A binder for this site on the flagellar protein FliJ from Acetomicrobium faces a mixed chemical problem. The surface is largely helical, with nonpolar side chains lying among acidic, basic and neutral polar ones. Covering the nonpolar groups releases water favorably, but covering their polar neighbors has a cost unless the binder offers them new partners.

The target sequence is: MNDRIKRFNKLENIKNKEVESLEIALKNQRKILDELKQHLVQLEQDMNDAVTEFATISDNGLHSIEDLWEARMQVESIEGEIAQTSMELRKCEIAVENITEELLNRYKEAKIMERAANRLYEKENSEKLAKEQSAIDDISLSHMGRNGVS

The starting design, a 74-residue minibinder, is: MSEKEKIVKKALAMLFIAMAMDREIAEEVVKLMNSNLSPEAKIKAVEKIMKRYKGITPIAEKQIKRYLKEAKEQ

Folding the sequences together gives this model.
């Protein structure tokens, strides 16, 4: 194998490892994103349940300030959790976007190295085959000269 | 009670919770909750209160709007 081809193959391997590392990071980040989305769905359901419970208390004529305050505190607590989870989700979305962009760039670089190595390999293989055919032709002409005198 | 009426009640409950720091508005919401107004009239009243007050958190506003949309679809 030509030393230039070996150097391009080593560079290609380094770039492929960079792509693989980013693919793992993206997969992990997408898993966290899905978990945050599921947590947010559950919190929104919890919010609806808490509001429904409060609405039922209001139907029963429950109007002491202490009862209203406790029900309000529960909804406010869930509201805080939704706000926190939404912030984490937005940060995670941005991280996924950034990793995706870097991955595409590294993938393009790896493909450039691969195509360059393949072009060098094809050129050298074609030159090798042409030299082998020329050597075969020289041997055949030599035999013709000897064997065709008869 | 119709499904629309139940959903409107949830919208009013969430609005009351969101407005608890403004006693006048909280009392207005309780009055609406106890009223015999149609669900459609209550929806309009909720929308008017939300436009009048800028202190509603985005989360509370989103939830109230979801209830109103769901109620209108009934």
């Amino acid at each position: 194998m030509n030393d230039r081809i070996k150097r391009f193959n080593k560079l290609e391997n380094i770039k492929n490892k960079e792509v693989e590392s980013l693919e793992i990071a993206l997969k992990n980040q997408r898993k966290i994103l899905d978990e945050l989305k599921q947590h947010l769905v559950q919190l929104e359901q919890d919010m609806n349940d808490a509001v429904t419970e409060f609405a039922t208390i209001s139907d029963n004529g429950l109007h002491s300030i202490e009862d209203l305050w406790e029900a309000r505190m529960q909804v406010e607590s869930i509201e805080g959790e939704i706000a926190q989870t939404s912030m984490e989700l937005r940060k995670c979305e941005i991280a996924v976007e950034n990793i995706t962009e870097e991955l595409l760039n590294r993938y393009k670089e790896a493909k450039i190295m691969e195509r360059a190595a393949n072009r060098l390999y094809e050129k050298e293989n074609s030159e090798k085959l042409a030299k082998e055919q020329s050597a075969i032709d020289d041997i055949s002409l030599s035999h013709m000269g000897r064997n065709g005198v008869s | 009670m119709s499904e629309k009426e139940k959903i409107v009640k949830k919208a009013l409950a969430m609005l009351f919770i969101a407005m608890a720091m403004d006693r006048e508005i909280a009392e207005e919401v309780v009055k609406l909750m106890n009223s015999n107004l149609s669900p459609e009239a209550k929806i309009k009243a909720v929308e008017k209160i939300m436009k009048r007050y800028k202190g509603i958190t985005p989360i509370a506003e989103k939830q109230i709007k979801r209830y109103l949309k769901e109620a209108k679809e009934q």

All structures here are computed rather than measured, as is every verdict on whether a swap raises, lowers or preserves binding. Each trial makes one swap in the parent sequence, the best design up to that point.

## Trial 1: Y67->Q

Y67->Q, in helix 4 of the binder, is predicted to weaken binding greatly. The tyrosine hydrogen-bonds to target N48 and rests against both N48 and V51. Glutamine can also form hydrogen bonds, but it lacks the ring's reach and broad face, which may be what matters. The variant cannot be placed reliably on the target, and the starting design remains the parent sequence.

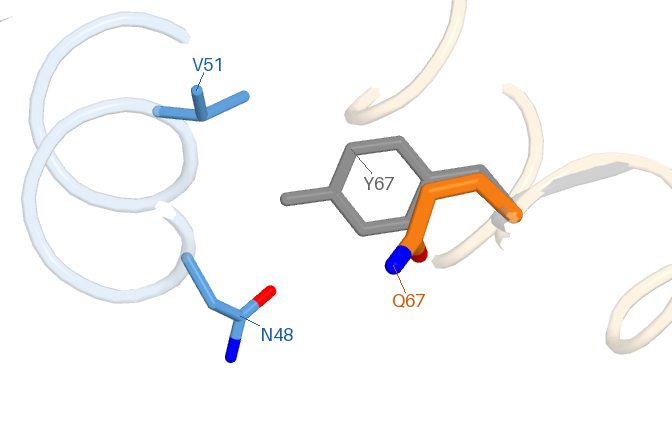
Y67->Q laid onto the earlier design's pose, with the old side chain in gray, the new one in orange, and target N48 and V51 in blue. Dashes in these pictures mark polar contacts in a single prediction; the text follows the consensus of the predictions, so the two can differ.

## Trial 2: A13->K

In helix 1, A13->K is expected to reduce affinity sharply. The alanine's methyl group sits against target F54 and A55, whereas the lysine variant yields no trustworthy complex. A small residue lets helices approach closely, and a long, charged one probably cannot fit in the same space.

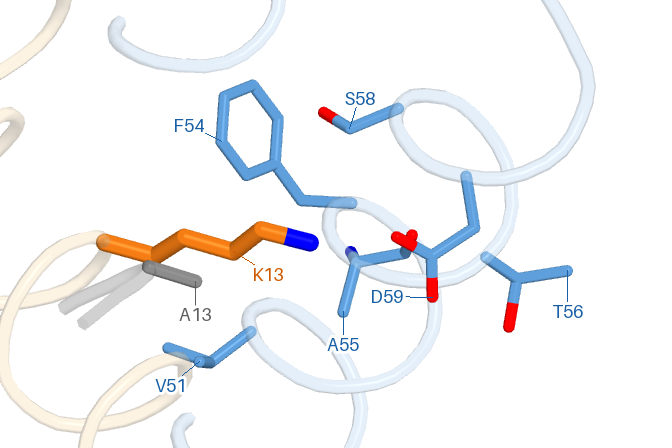
A13->K near target V51, F54, A55 and S58.

## Trial 3: K10->G

Predicted affinity is far lower with K10->G, also in helix 1. The lysine lies against target T52, a reminder that its hydrocarbon stem can serve as a packing surface. Glycine removes that surface and tends to destabilize helices. Either effect could be responsible, as the variant's position on the target is too uncertain to interpret.

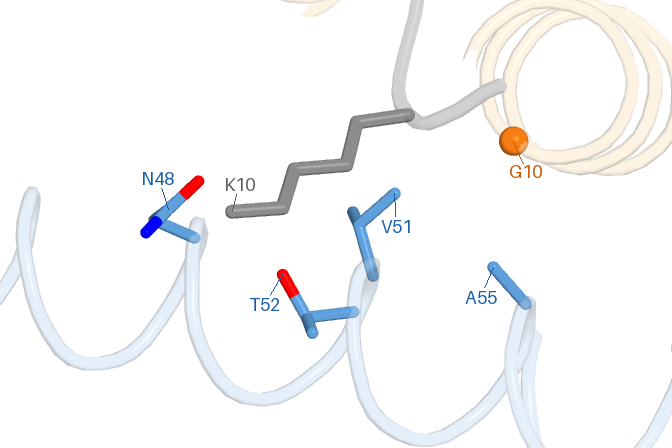
K10->G with target N48, V51, T52 and A55.

## Trial 4: K10->W

K10->W, at the same position, is predicted to weaken binding severely. No dependable model shows what becomes of the contact with target T52. Since both removing and enlarging the side chain fare badly, this spot may suit a slender, flexible residue with a polar tip.

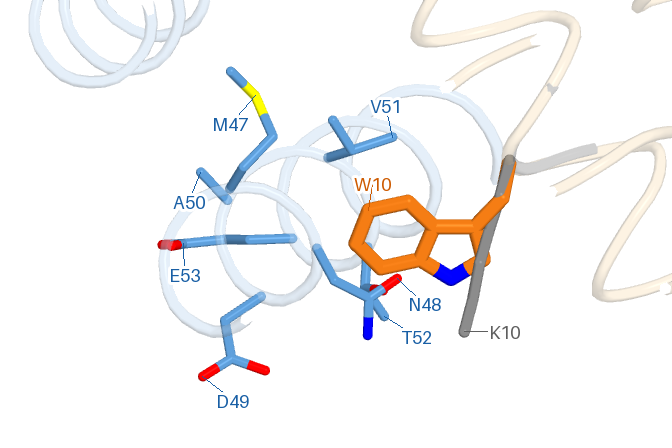
K10->W superposed on the earlier design's pose, with target residues M47 through E53.

## Trial 5: Y67->L

Back in helix 4, Y67->L is expected to reduce affinity by a wide margin. Leucine is hydrophobic but cannot replace the hydrogen bond to target N48, and the variant finds no convincing placement. Taken with the glutamine result, this suggests that the position benefits from tyrosine's combination of ring and hydroxyl. The parent sequence is still the starting design.

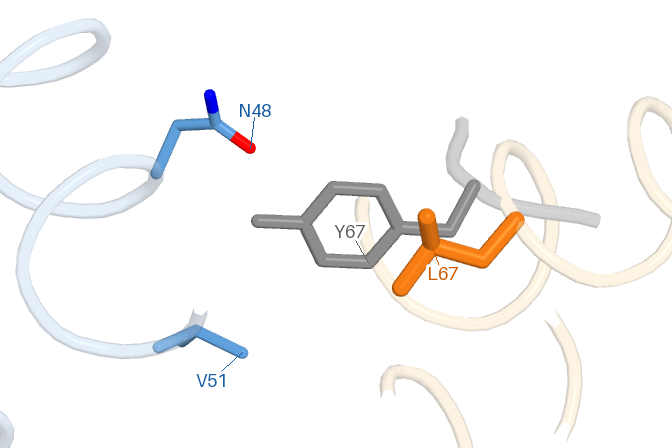
Y67->L beside target N48 and V51.

## Trial 6: M21->E

M21->E, in the loop after helix 1, is predicted to strengthen binding. The methionine has no lasting contact with the target, while glutamate forms a salt bridge with target R72. Binder I17 and A20 already lie against this arginine, so the likely benefit is a countercharge for a partly covered basic group. The gain comes even though binder R66 loses its salt bridge to target E44. E21 is carried forward in the new parent sequence.

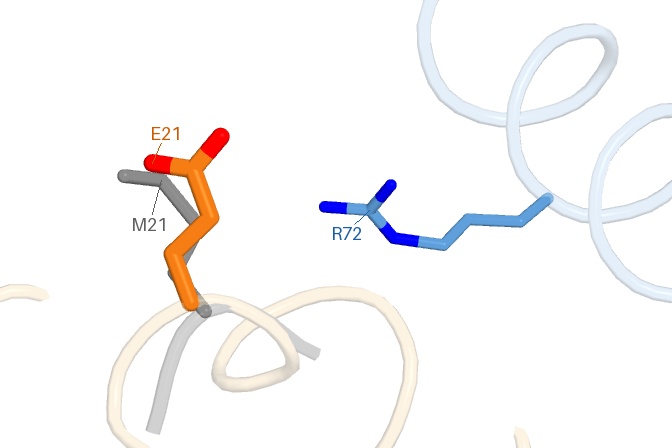
M21->E and target R72.

## Trial 7: V30->L

With V30->L in helix 2, predicted affinity is about the same. The valine makes no consistent contact here, and the longer leucine only grazes target L68. So marginal a touch probably buries too little surface to matter, and the parent sequence keeps valine.

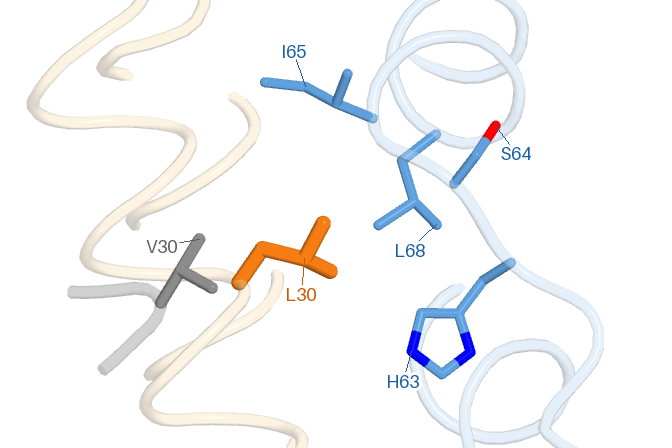
V30->L with target H63, S64, I65 and L68.

## Trial 8: I59->L

The helix 4 swap I59->L is predicted to weaken binding. Isoleucine nestles against target E79, I82 and A83, whereas leucine keeps E79 and I82 but loses A83. The two side chains are isomers that branch at different carbons, so the result points to shape as the reason. Isoleucine stays.

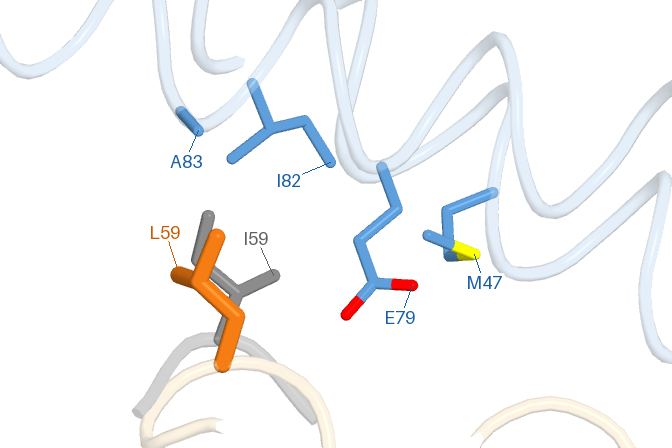
I59->L among target M47, E79, I82 and A83.

## Trial 9: K9->Y

Predicted affinity is lower after K9->Y in helix 1. The lysine contacts target A55 and D59 and forms a salt bridge with the latter. Tyrosine still touches those residues, adds target S58 and hydrogen-bonds to its backbone, but gives up the charge pair. The new contacts apparently do not repay that loss, and lysine is retained.

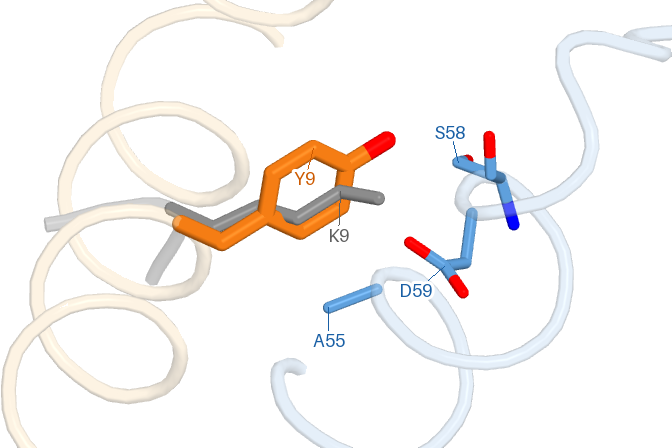
K9->Y facing target A55, S58 and D59.

## Trial 10: M14->Q

M14->Q, further along helix 1, is expected to reduce affinity. Methionine spans target V51 and V75, while glutamine contacts only V51. Although similar in length, glutamine ends in a polar amide, probably a poor match for valine side chains that offer it no hydrogen bonds. The swap is not kept.

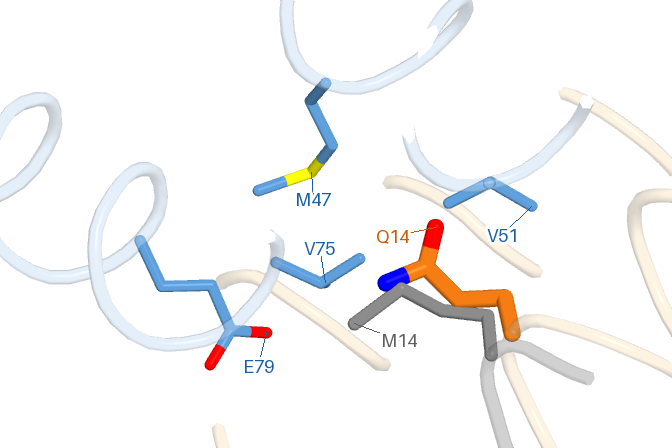
M14->Q with target M47, V51, V75 and E79.

## Trial 11: Q63->F

In helix 4, Q63->F is expected to enhance affinity. Glutamine touches only target M47, while the phenyl ring lies against E44, M47 and I82, plausibly burying more nonpolar surface. Elsewhere, binder K62 and R66 gain salt bridges to target E44, and binder K10 trades a hydrogen bond to target T52 for contact with V51. These shifts may share in the effect. F63 joins E21 in the parent sequence.

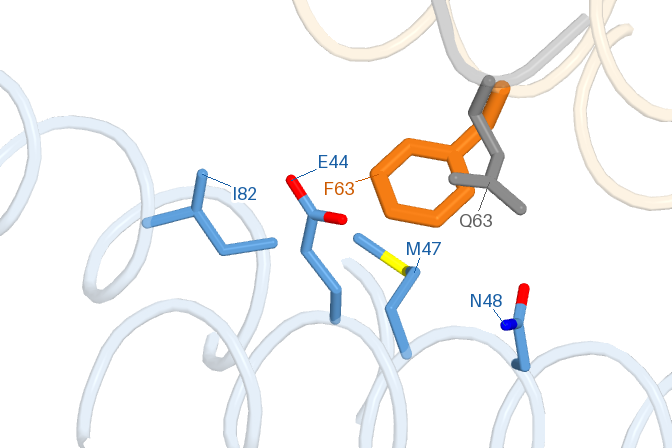
Q63->F near target E44, M47, N48 and I82.

## Trial 12: F63->E

Predicted affinity falls steeply with F63->E. The ring that covers target E44, M47 and I82 is gone, and no reliable bound arrangement emerges. A carboxylate here would sit by nonpolar side chains and the like charge of target E44, so desolvation and repulsion are both plausible causes.

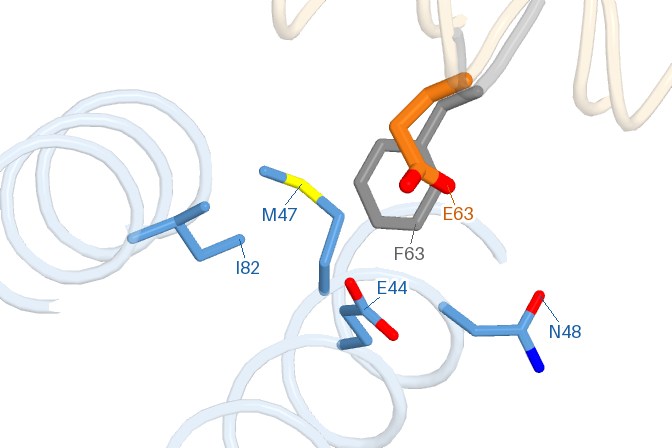
F63->E alongside target E44, M47, N48 and I82.

## Trial 13: R66->Y

R66->Y, a turn further along helix 4, is predicted to leave binding essentially unchanged. The arginine's salt bridge to target E44 disappears, and tyrosine makes no persistent contact in its place. Binder K10 regains its hydrogen bond to target T52, while binder N34 loses contact with target L62. The R66 bridge seems dispensable, perhaps because binder K62 also pairs with E44. The parent sequence stays as it is.

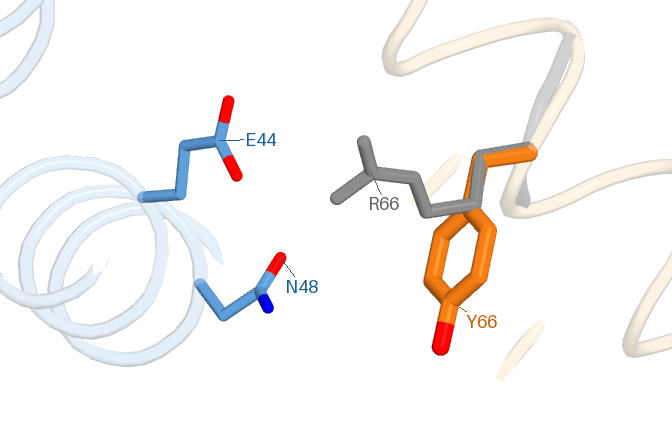
R66->Y with target E44 and N48.

## Trial 14: V30->A

In helix 2, V30->A is expected to preserve affinity. In the current parent sequence, valine just brushes target H63 and L68, and alanine has no stable contact. Binder F16 also loses contact with target I65 and L68, as does binder A20 with target R72, at no evident cost. Position 30 appears tolerant of modest size changes in either direction, and valine remains.

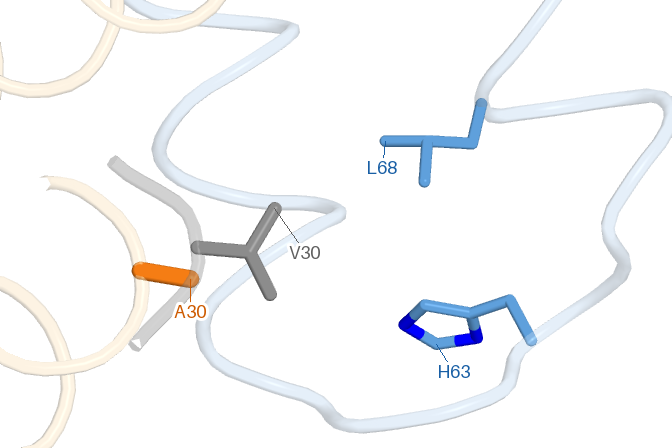
V30->A near target H63 and L68.

## Trial 15: F63->M

F63->M is predicted to weaken binding. Methionine keeps target M47 and picks up N48, but no longer reaches E44 or I82. Binder I59 gains contact with target M47, and binder K10 loses target V51. Hydrophobicity alone thus seems insufficient: the broad, rigid ring probably fits this patch better than glutamine, glutamate or methionine can. Phenylalanine is retained.

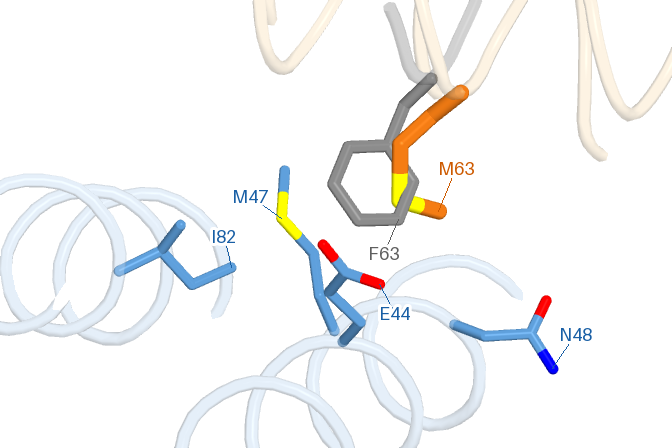
F63->M with target E44, M47, N48 and I82.

## Trial 16: F16->A

Predicted affinity is higher with F16->A in helix 1. Phenylalanine presses against target F54, I65, L68 and W69, whereas alanine only skims F54 and L68, so the local contacts do not explain the gain.

Next door, binder I17 adds contact with target A71 and a hydrogen bond from its own backbone to target R72. Binder K9 shifts its packing from target D59 to A55, while binder K10 and A13 stop packing against target T52 and F54, respectively. One reading is that removing the bulky ring lets the helix settle into a more favorable position. A16 enters the parent sequence.

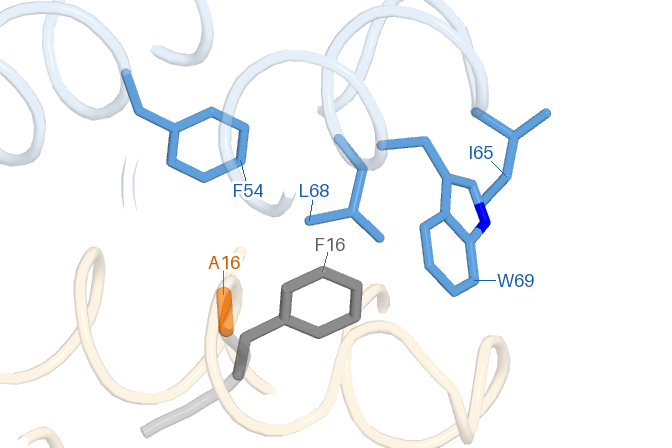
F16->A among target F54, I65, L68 and W69.

## Trial 17: E21->D

The loop swap E21->D leaves predicted affinity roughly level. Aspartate is a methylene shorter than glutamate but still forms the salt bridge with target R72. Negative charge seems to matter more than exact reach, perhaps because the loop can adjust. The parent sequence keeps glutamate.

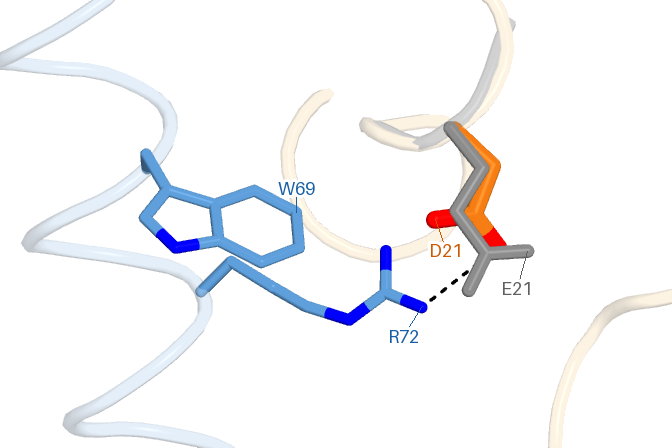
E21->D beside target W69 and R72.

## The resulting design

The best design of the series combines M21->E, Q63->F and F16->A, and its predicted affinity is far higher than that of the start.

Its sequence is: MSEKEKIVKKALAMLAIAMAEDREIAEEVVKLMNSNLSPEAKIKAVEKIMKRYKGITPIAEKFIKRYLKEAKEQ

The interface is modelled with confidence. Binder helix 1 lies across target V51, F54, A55 and V75, and the backbones of binder I17 and A18 hydrogen-bond to target R72. Helix 4 covers the region around target E44, M47 and I82, with nearby binder T57 hydrogen-bonding to target E79. In helix 2, V30 now rests on target F54, G61 and L62, and N34 hydrogen-bonds to the backbone of target S58 and D59.

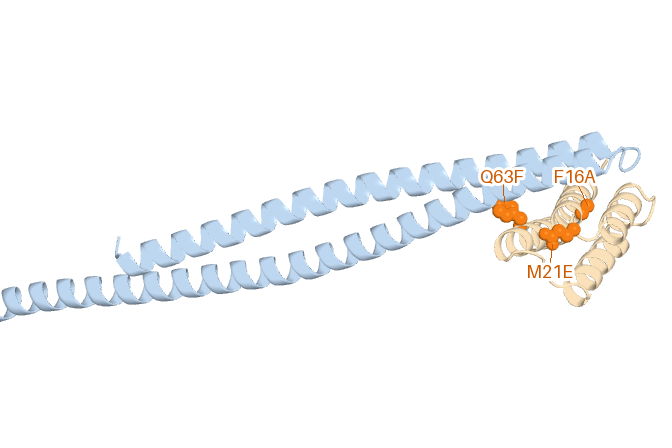
The whole final complex, with the target in pale blue, the binder in pale orange, and the side chains changed by F16->A, M21->E and Q63->F as orange spheres.

## What this target wants

The predictions favor closely fitted nonpolar side chains: an aromatic ring at binder position 63 against target M47 and I82, isoleucine at 59 against target E79 and I82, and methionine at 14 across target V51 and V75. They prefer small residues at binder positions 13 and 16. Around these, they favor lysine at 9 for target D59, either acidic residue at 21 for target R72, tyrosine at 67 for target N48, and lysine over glycine or tryptophan at 10. Binder positions 30 and 66 tolerate the swaps tried.

The largest predicted penalties come from putting lysine at 13, glycine or tryptophan at 10, glutamate at 63, or glutamine or leucine at 67. Plainer losses follow from making position 14 polar, moving the branch at 59, trading the ring at 63 for a flexible chain, or exchanging the charge at 9 for tyrosine's wider contact.